The starting design was an antibody Fv set against a Roadblock/LAMTOR2 domain-containing protein from Acidithiobacillaceae, possibly just one domain of it. All structures and binding outcomes here were computed, and none was measured experimentally.

Target sequence: MSPERFHELTTQLHTASAQVEGTALISTDGAILYQEGETVADAGLIGIAGAAVMRLAEHIGSGLAECPAQEITIRCEKHAALFMPMGPGTLLMVVLPADADTRILAQPIMAFVEPQGAC

Starting design: VH: EVKLVESGGGLVQPGGSLKLSCATSGFTDHPYYSYWVRQNSEKRLEWVAFINSYGGRIFYADIVKGRFTISRDNAKNTLYLQMSRLKSEDTAMYYCTRRSSVIIYEDNNKKQSEDWGQGTLVTVSA VL: DIQMTQTTSSLSASLGDRVTISCRASQDITRNLNWYQQKPDGTVKLLIFYAEYLASGVPSRFSGSGSGTDYSLTISNLEQEDIATYFCQQKDLGGWTFGGGTKLEIL

Modelled complex:
């Protein structure tokens, strides 16, 4: 995903929800590729956490169903983070207020995900 | 080259109103969030109001909340501050600012930039 | 409410010196701290964001450090252009507040 396409995705997320605080594109090997927004945590912690989240999602999906997890939401006291796979080796993180509805973001995000096999 | 130019400052009596504008000229190749900062005669800087690049998230300093309104017109590349019920303590140089809302990671380096205008003076005096 | 304190209001040093400017927060700000430079002509620039990262176009002789409540800006090999007032600012938690500033003069 190019920086321009990442910005386009971010723009559509802000259109879908005024509550979006920021976005990041993370490789599953822990690198932060792009960040945009007002609330940005330490890139090293986000990268490590993102890689770990993806590995856990793969294992949970295998144990419960044939498909990997489609999304993970982590809610903290003030913020929530939505994680979604974007294609081979990449993960999107979206940061919102803790009480925000993350479900309204699913449709805009799916428009940017690389087509996957049937599941 | 990006340039920010504030206008609309001036002398006003207590209880009065002013609308500040901040025009952006030049090419912008990435999104910015924007805010107003003021500096009083003692050179103290005070954040006033914030608006994100999309206009959906807005915050105010407690001392101006309910009296000031920040807005932006992205089609005109213009930031606004509507000030009402002005008090003598609102006397300051008002700067518009914008900060890149994008951080690009390359070679373990983070990049961010922030632009400030020249300021416009607001004087609130009986 | 988060208060930002720069206890040194004025500092003098010689060209080529290394100086450190301190900033203390009233509570843990988790490295959400910026440093700004205001030149005598009033021009303001971002120097450091997130306590340690250089803003675009800022010379490498500037560096930031700190965590929790205690932060510092270090300027190595002072140059004439470094005559300015330096402000710290927290950008989250309880609003966005500036320190009182530290004016740097070069003898």
């Amino acid at each position: 995903m190019s920086p321009e396409r990442f910005h386009e995705l971010t723009t559509q997320l802000h259109t879908a929800s005024a509550q979006v605080e920021g976005t990041a594109l993370i490789s599953t090997d822990g690198a932060i590729l792009y960040q945009e927004g007002e609330t940005v945590a330490d890139a090293g912690l986000i990268g490590i956490a993102g890689a770990a989240v993806m590995r856990l999602a793969e294992h949970i999906g295998s144990g419960l169903a044939e498909c990997p997890a489609q999304e993970i939401t982590i809610r903290c006291e003030k913020h929530a983070a939505l994680f979604m796979p974007m294609g081979p080796g990449t993960l999107l993180m979206v940061v919102l207020p803790a009480d925000a509805d993350t479900r309204i973001l699913a449709q805009p995000i799916m428009a940017f995900v690389e087509p996957q096999g049937a599941c | 080259e990006v340039k920010l130019v504030e206008s609309g400052g001036g002398l006003v009596q207590p209880g009065g109103s002013l609308k500040l504008s901040c025009a952006t000229s030049g090419f912008t190749d990435h999104p910015y969030y924007s805010y107003w900062v003021r500096q009083n005669s003692e050179k103290r800087l005070e954040w006033v109001a914030f608006i994100n690049s999309y206009g959906g998230r807005i915050f105010y300093a407690d001392i101006v909340k309910g009296r000031f309104t920040i807005s932006r017109d992205n089609a005109k590349n213009t930031l606004y501050l509507q000030m009402s019920r002005l008090k003598s303590e609102d006397t300051a140089m008002y700067y518009c600012t914008r900060r890149s809302s994008v951080i690009i990671y390359e070679d373990n380096n983070k990049k961010q930039s922030e632009d400030w205008g020249q300021g416009t003076l607001v004087t609130v005096s009986a | 409410d988060i208060q930002m304190t720069q206890t040194t209001s004025s500092l003098s040093a010689s060209l080529g010196d290394r100086v450190t400017i301190s900033c203390r927060a009233s509570q843990d700000i988790t490295r959400n701290l910026n440093w700004y430079q205001q030149k005598p002509d009033g021009t303001v620039k971002l120097l450091i964001f997130y306590a340690e990262y250089l803003a675009s176009g800022v010379p490498s002789r500037f560096s930031g450090s700190g965590s929790g409540t205690d932060y510092s800006l270090t300027i190595s090999n002072l140059e004439q252009e470094d005559i300015a007032t330096y402000f710290c600012q927290q950008k989250d938690l309880g609003g966005w507040t500036f320190g009182g500033g530290t004016k740097l003069e070069i003898l």

Numbering runs sequentially along each chain, and antibody residues are marked heavy or light. CDR-H3 lay along the target's strand around Q35, while CDR-H1 and CDR-H2 met the helix carrying H7, T11 and H14. Heavy Y33, F50 and R57 gathered around the target's loop residue E38, and light Y50 rested against target D42.

## Step 1: heavy Y54 and Y105

Heavy Y54->F removed a hydroxyl from a ring that touched target T11 and H14 and hydrogen-bonded to E36. Heavy Y105->K replaced a ring contacting target I32, Q35 and A43.

The pair ranked worse. Heavy F54 stayed against the helix without the E36 bond, and heavy K105 made only a backbone bond to target L33. Either loss could have been responsible.

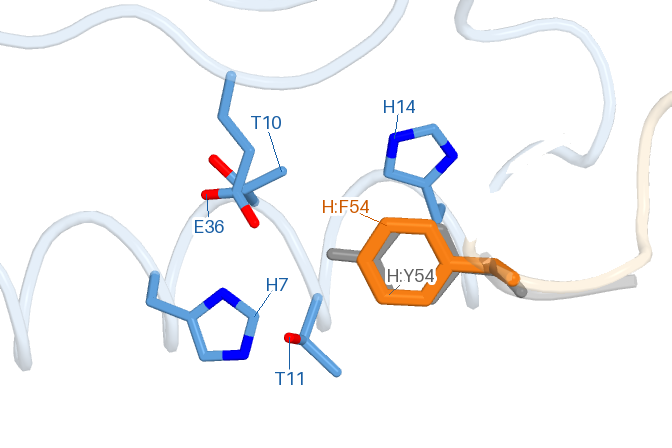
Heavy Y54->F near target T11, H14 and E36, with the old side chain gray, the new one orange and the target blue. Only one of the repeated predictions is pictured each time, with dashes for its possible hydrogen bonds; the text follows the consensus of the predictions, so the two can differ.

## Step 2: heavy G56, light E52 and K91

Heavy G56->N added a side chain where glycine grazed target A18. Light E52->S changed a residue without steady contact, and light K91->Y replaced a lysine bonded to the target's E38 backbone.

Computed binding was about the same. Heavy N56 hydrogen-bonded to the target's H14 backbone and touched A18, while light Y91 lost the E38 bond. Gain and loss may have cancelled.

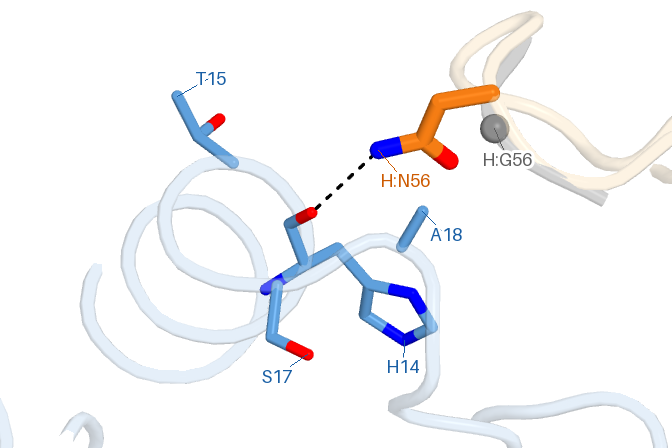
Heavy G56->N beside target H14 and A18.

## Step 3: heavy N52, I103 and Y105

Heavy N52->G removed a side chain lying loosely near target H14, V20 and E38. Heavy I103->T altered a residue that touched target V40 and paired backbones with Q35, and heavy Y105->W enlarged the ring beside target I32.

The calculation strongly disfavored this variant and could not place it reliably, so contacts offered no explanation.

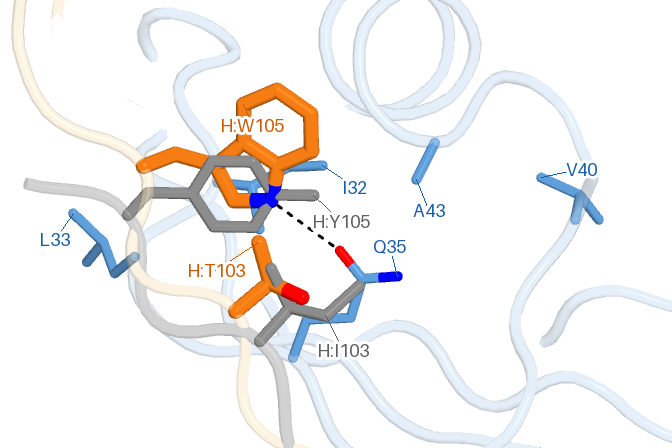
Heavy Y105->W and I103->T with target I32, Q35, V40 and A43.

## Step 4: heavy N52 and V102

Heavy N52->H put a ring near target H14 and E38. Heavy V102->Q made a small nonpolar contact with target E36 longer and polar.

The design ranked far lower, with no dependable binding arrangement. Crowding at heavy 52 or a polar group at heavy 102 might have been the cause.

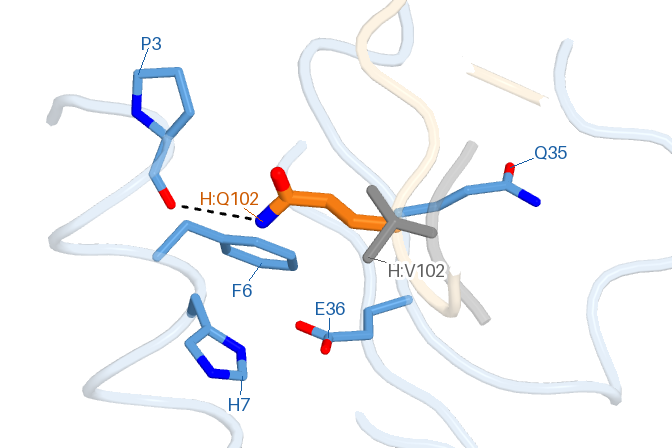
Heavy V102->Q near target F6, H7 and E36.

## Step 5: heavy N52, light K91

Heavy N52->Y brought a larger ring to the same spot, and light K91->S shortened the side chain that reached the target's E38 backbone.

Computed binding fell sharply, and the complex was uncertain. Every replacement of heavy N52 had now accompanied a large drop, suggesting a role in shaping CDR-H2, although none was tested alone.

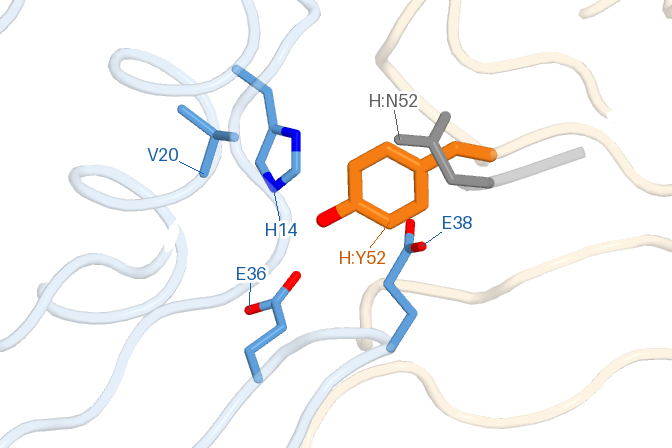
Heavy N52->Y, overlaid on the parent's pose, near target H14, V20 and E38.

## Step 6: heavy G56 and S101, light K91

Heavy G56->F added bulk beside target A18. Heavy S101->G changed a residue backbone-bonded to target G37, and light K91->R altered the charged group at target E38.

This was a much poorer predicted binder, lacking a trustworthy pose. Glycine may have loosened CDR-H3, or either larger side chain may have fitted badly.

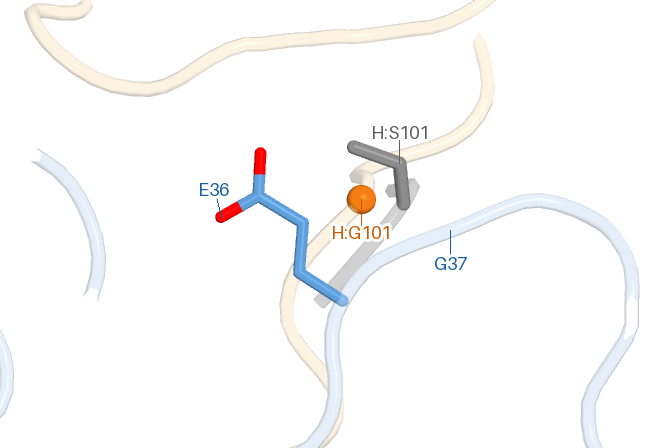
Heavy S101->G, overlaid on the parent's pose, beside target E36 and G37.

## Step 7: heavy I103 and Y105

Heavy I103->T was tried again at the contact with target Q35 and V40, now with heavy Y105->R replacing the ring against target I32 and A43.

The ranking hardly moved, and the parent sequence was kept. Heavy T103 retained its backbone bond to target Q35, and heavy R105 formed one to L33. Heavy I104 reached target Y34, and light D92 formed a salt bridge with target K78. These gains may have offset the lost side-chain packing.

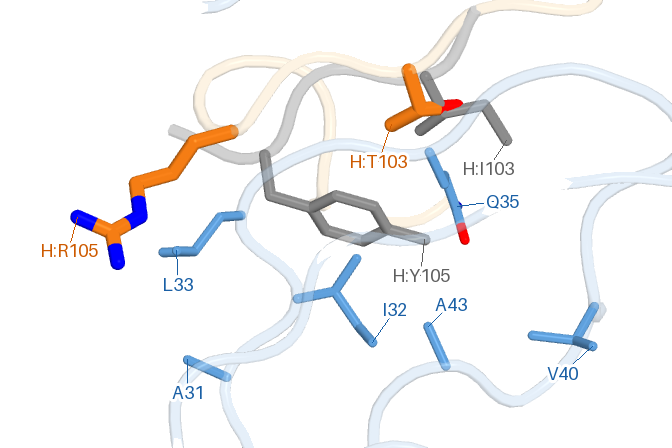
Heavy Y105->R and I103->T along target I32, L33, Q35 and V40.

## Step 8: heavy R57, light K91

Heavy R57->S removed an arginine salt-bridged to target E21 and E38, and light K91->S removed the lysine at the E38 backbone.

The variant ranked far worse and had no reliable placement. Stripping positive charge from beside an acidic patch was a plausible cause.

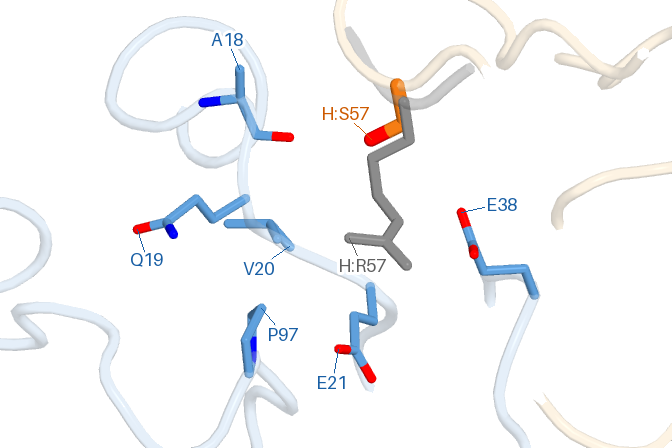
Heavy R57->S, overlaid on the parent's pose, near target E21 and E38.

## Step 9: heavy P31 and G56

Heavy P31->R replaced a proline touching target H7 and E36, and heavy G56->N returned beside target A18.

Computed binding went up, making this the parent sequence. Heavy R31 lay against target H7. Heavy N56 again bonded to the target's H14 backbone, and heavy R57 gained a bond to the A18 backbone. Firmer anchoring of CDR-H2 probably helped, though arginine may also have suited this acidic surface.

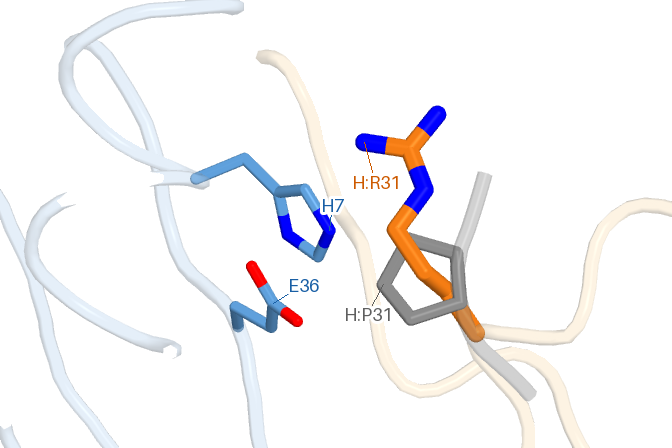
Heavy P31->R beside target H7 and E36.

## Step 10: heavy V102, light K91

Heavy V102->I slightly enlarged the side chain against target E36, and light K91->Y replaced the lysine bonded to the E38 backbone.

The result ranked below its parent. Heavy I102 only skimmed target Q35 and E36, and light Y91 merely brushed target V40. Neither appeared to replace the contacts given up.

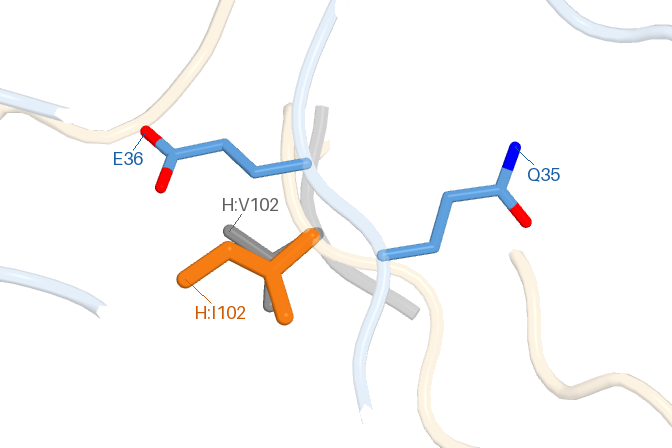
Heavy V102->I near target Q35 and E36.

## Step 11: heavy I103, light D92

Heavy I103->G removed the side chain from a residue backbone-paired with target Q35. Light D92->Y replaced an aspartate that, in this parent, was salt-bridged to target K78.

The calculation heavily disfavored the pair and left its position unresolved. Flexible glycine may have undermined the strand pairing, which threonine had preserved.

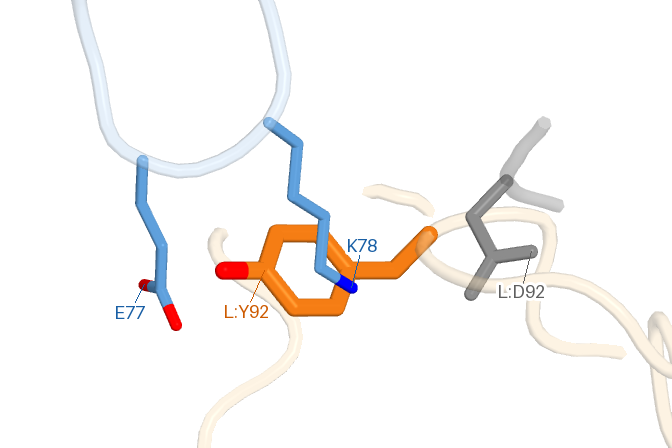
Light D92->Y, overlaid on the parent's pose, near target E77 and K78.

## Step 12: heavy V102 and K110, light D92

Heavy V102->I, at target E36, was combined with light D92->Y, at target K78. Heavy K110->P changed a CDR-H3 residue with no steady target contact.

The combination ranked higher and became the parent sequence. Heavy I102 now nestled against target F6, H7 and E36, while light Y92 grazed target T39. Heavy Y33 took over the hydrogen bond to target E36 from heavy Y54, which bonded to target T10 instead.

Proline may have stiffened the loop so that isoleucine fitted, but no edit was isolated. Two of these edits had appeared in losing variants, showing how much context mattered.

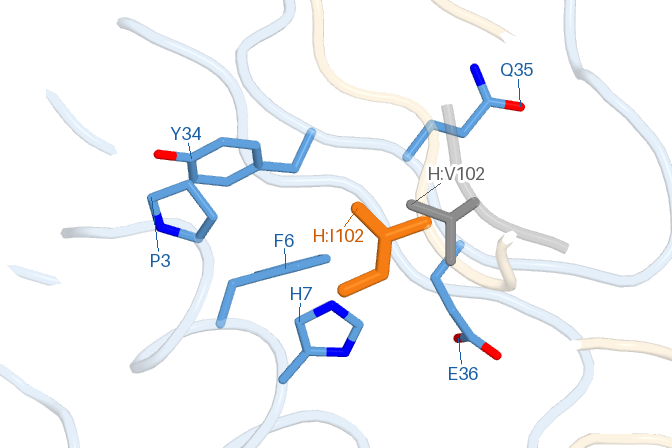
Heavy V102->I among target F6, H7, Y34 and E36.

## Step 13: heavy I102, light N32

Heavy I102->M swapped the branched side chain at target F6, H7 and E36 for a flexible one. Light N32->Q lengthened a residue loosely touching target T39 and V40.

Computed binding went down. Heavy M102 touched target P3 and F6 but lost H7 and E36, and heavy Y54 lost its bond to target T10. Light Q32 remained peripheral, so a poorer fit of methionine seemed the likelier cause.

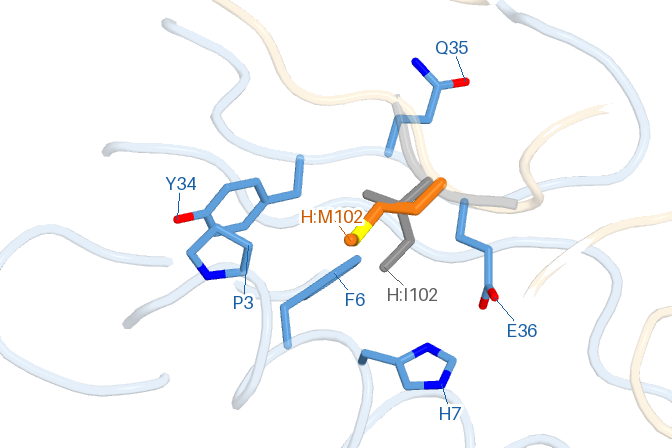
Heavy I102->M near target P3, F6, H7 and E36.

## Step 14: heavy R31, light K91 and L93

Heavy R31->P restored proline at target H7. Light K91->Y replaced a lysine now only brushing target T39, and light L93->S changed a residue without steady contact.

This design was a poorer predicted binder. Heavy P31 still touched target H7, and neither new light residue engaged the target. Elsewhere, heavy Y33, R99 and F59 lost a bond or contact to target E36, G37 and E38, respectively, suggesting an indirect disturbance.

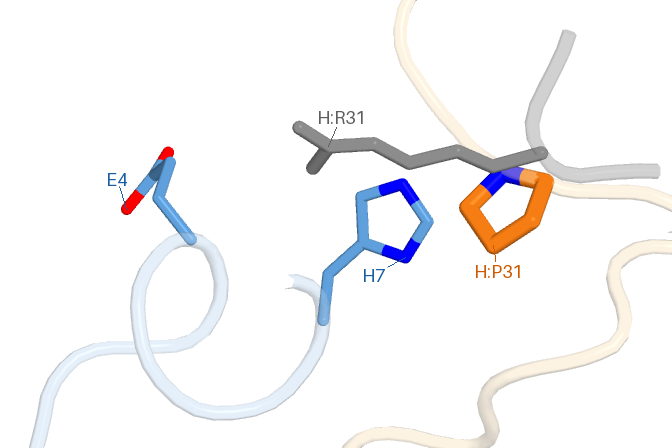
Heavy R31->P beside target E4 and H7.

## Step 15: heavy D29 and S101

Heavy D29->L removed a charge that had no steady target contact. Heavy S101->A trimmed a serine by then only loosely touching target H7 and Q35 through G37.

The calculation favored the pair, and both edits were kept. Heavy L29 stayed clear of the target and heavy A101 remained a faint contact. Heavy I102 gained target Y34, while light Y50 lost a bond to the target's D42 backbone. The contacts explained little, though shedding negative charge may have helped.

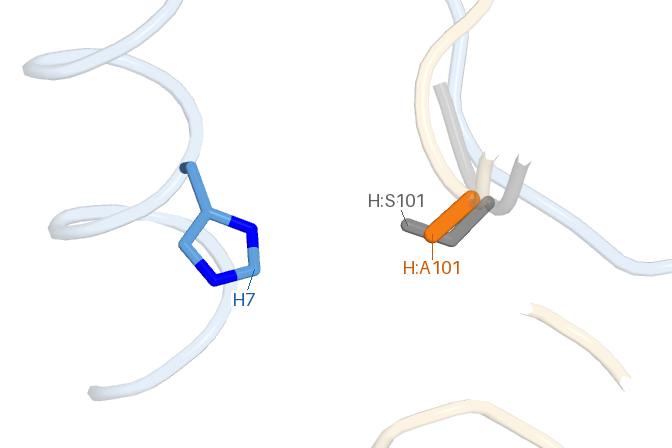
Heavy S101->A near target H7.

## What the predictions favor

The best design came from step 15 and ranked far above the start, with a confidently modelled interface. It carried heavy D29->L, P31->R, G56->N, S101->A, V102->I and K110->P, plus light D92->Y.

Final design: VH: EVKLVESGGGLVQPGGSLKLSCATSGFTLHRYYSYWVRQNSEKRLEWVAFINSYGNRIFYADIVKGRFTISRDNAKNTLYLQMSRLKSEDTAMYYCTRRSAIIIYEDNNPKQSEDWGQGTLVTVSA VL: DIQMTQTTSSLSASLGDRVTISCRASQDITRNLNWYQQKPDGTVKLLIFYAEYLASGVPSRFSGSGSGTDYSLTISNLEQEDIATYFCQQKYLGGWTFGGGTKLEIL

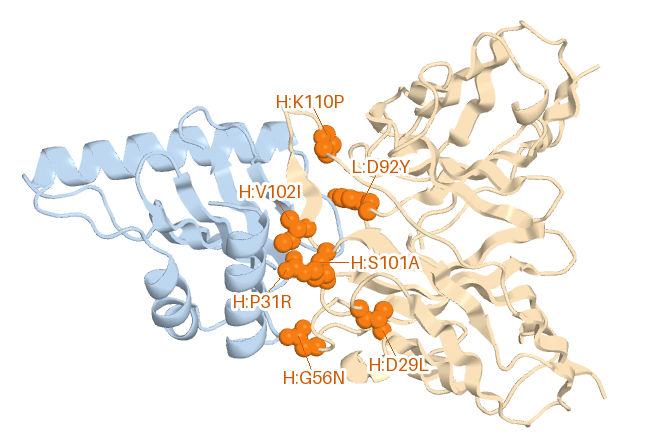
The final complex, with the target pale blue, the binder pale orange and the changed side chains as orange spheres.

The predictions favor a CDR-H3 that pairs backbones with the target's L33 to Q35 strand through heavy 103 and 105. Isoleucine and tyrosine served there, although threonine and arginine together were tolerated. In the final loop context, branched, nonpolar heavy I102 suited the surface formed by target F6, H7, Y34 and E36.

Around target E38, the favored design had aromatic side chains (heavy Y33, F50 and F59, and light W96) and the positive charge of heavy R57. Along the target's helix it used arginine at heavy 31, tyrosine at heavy 54 and a hydrogen-bonding asparagine at heavy 56.

The calculations argue against replacing heavy N52 or R57, putting glycine at heavy 101 or 103, and using glutamine or methionine at heavy 102. No variant replacing light K91 improved either. Because edits always came in groups, each of these preferences remains an inference.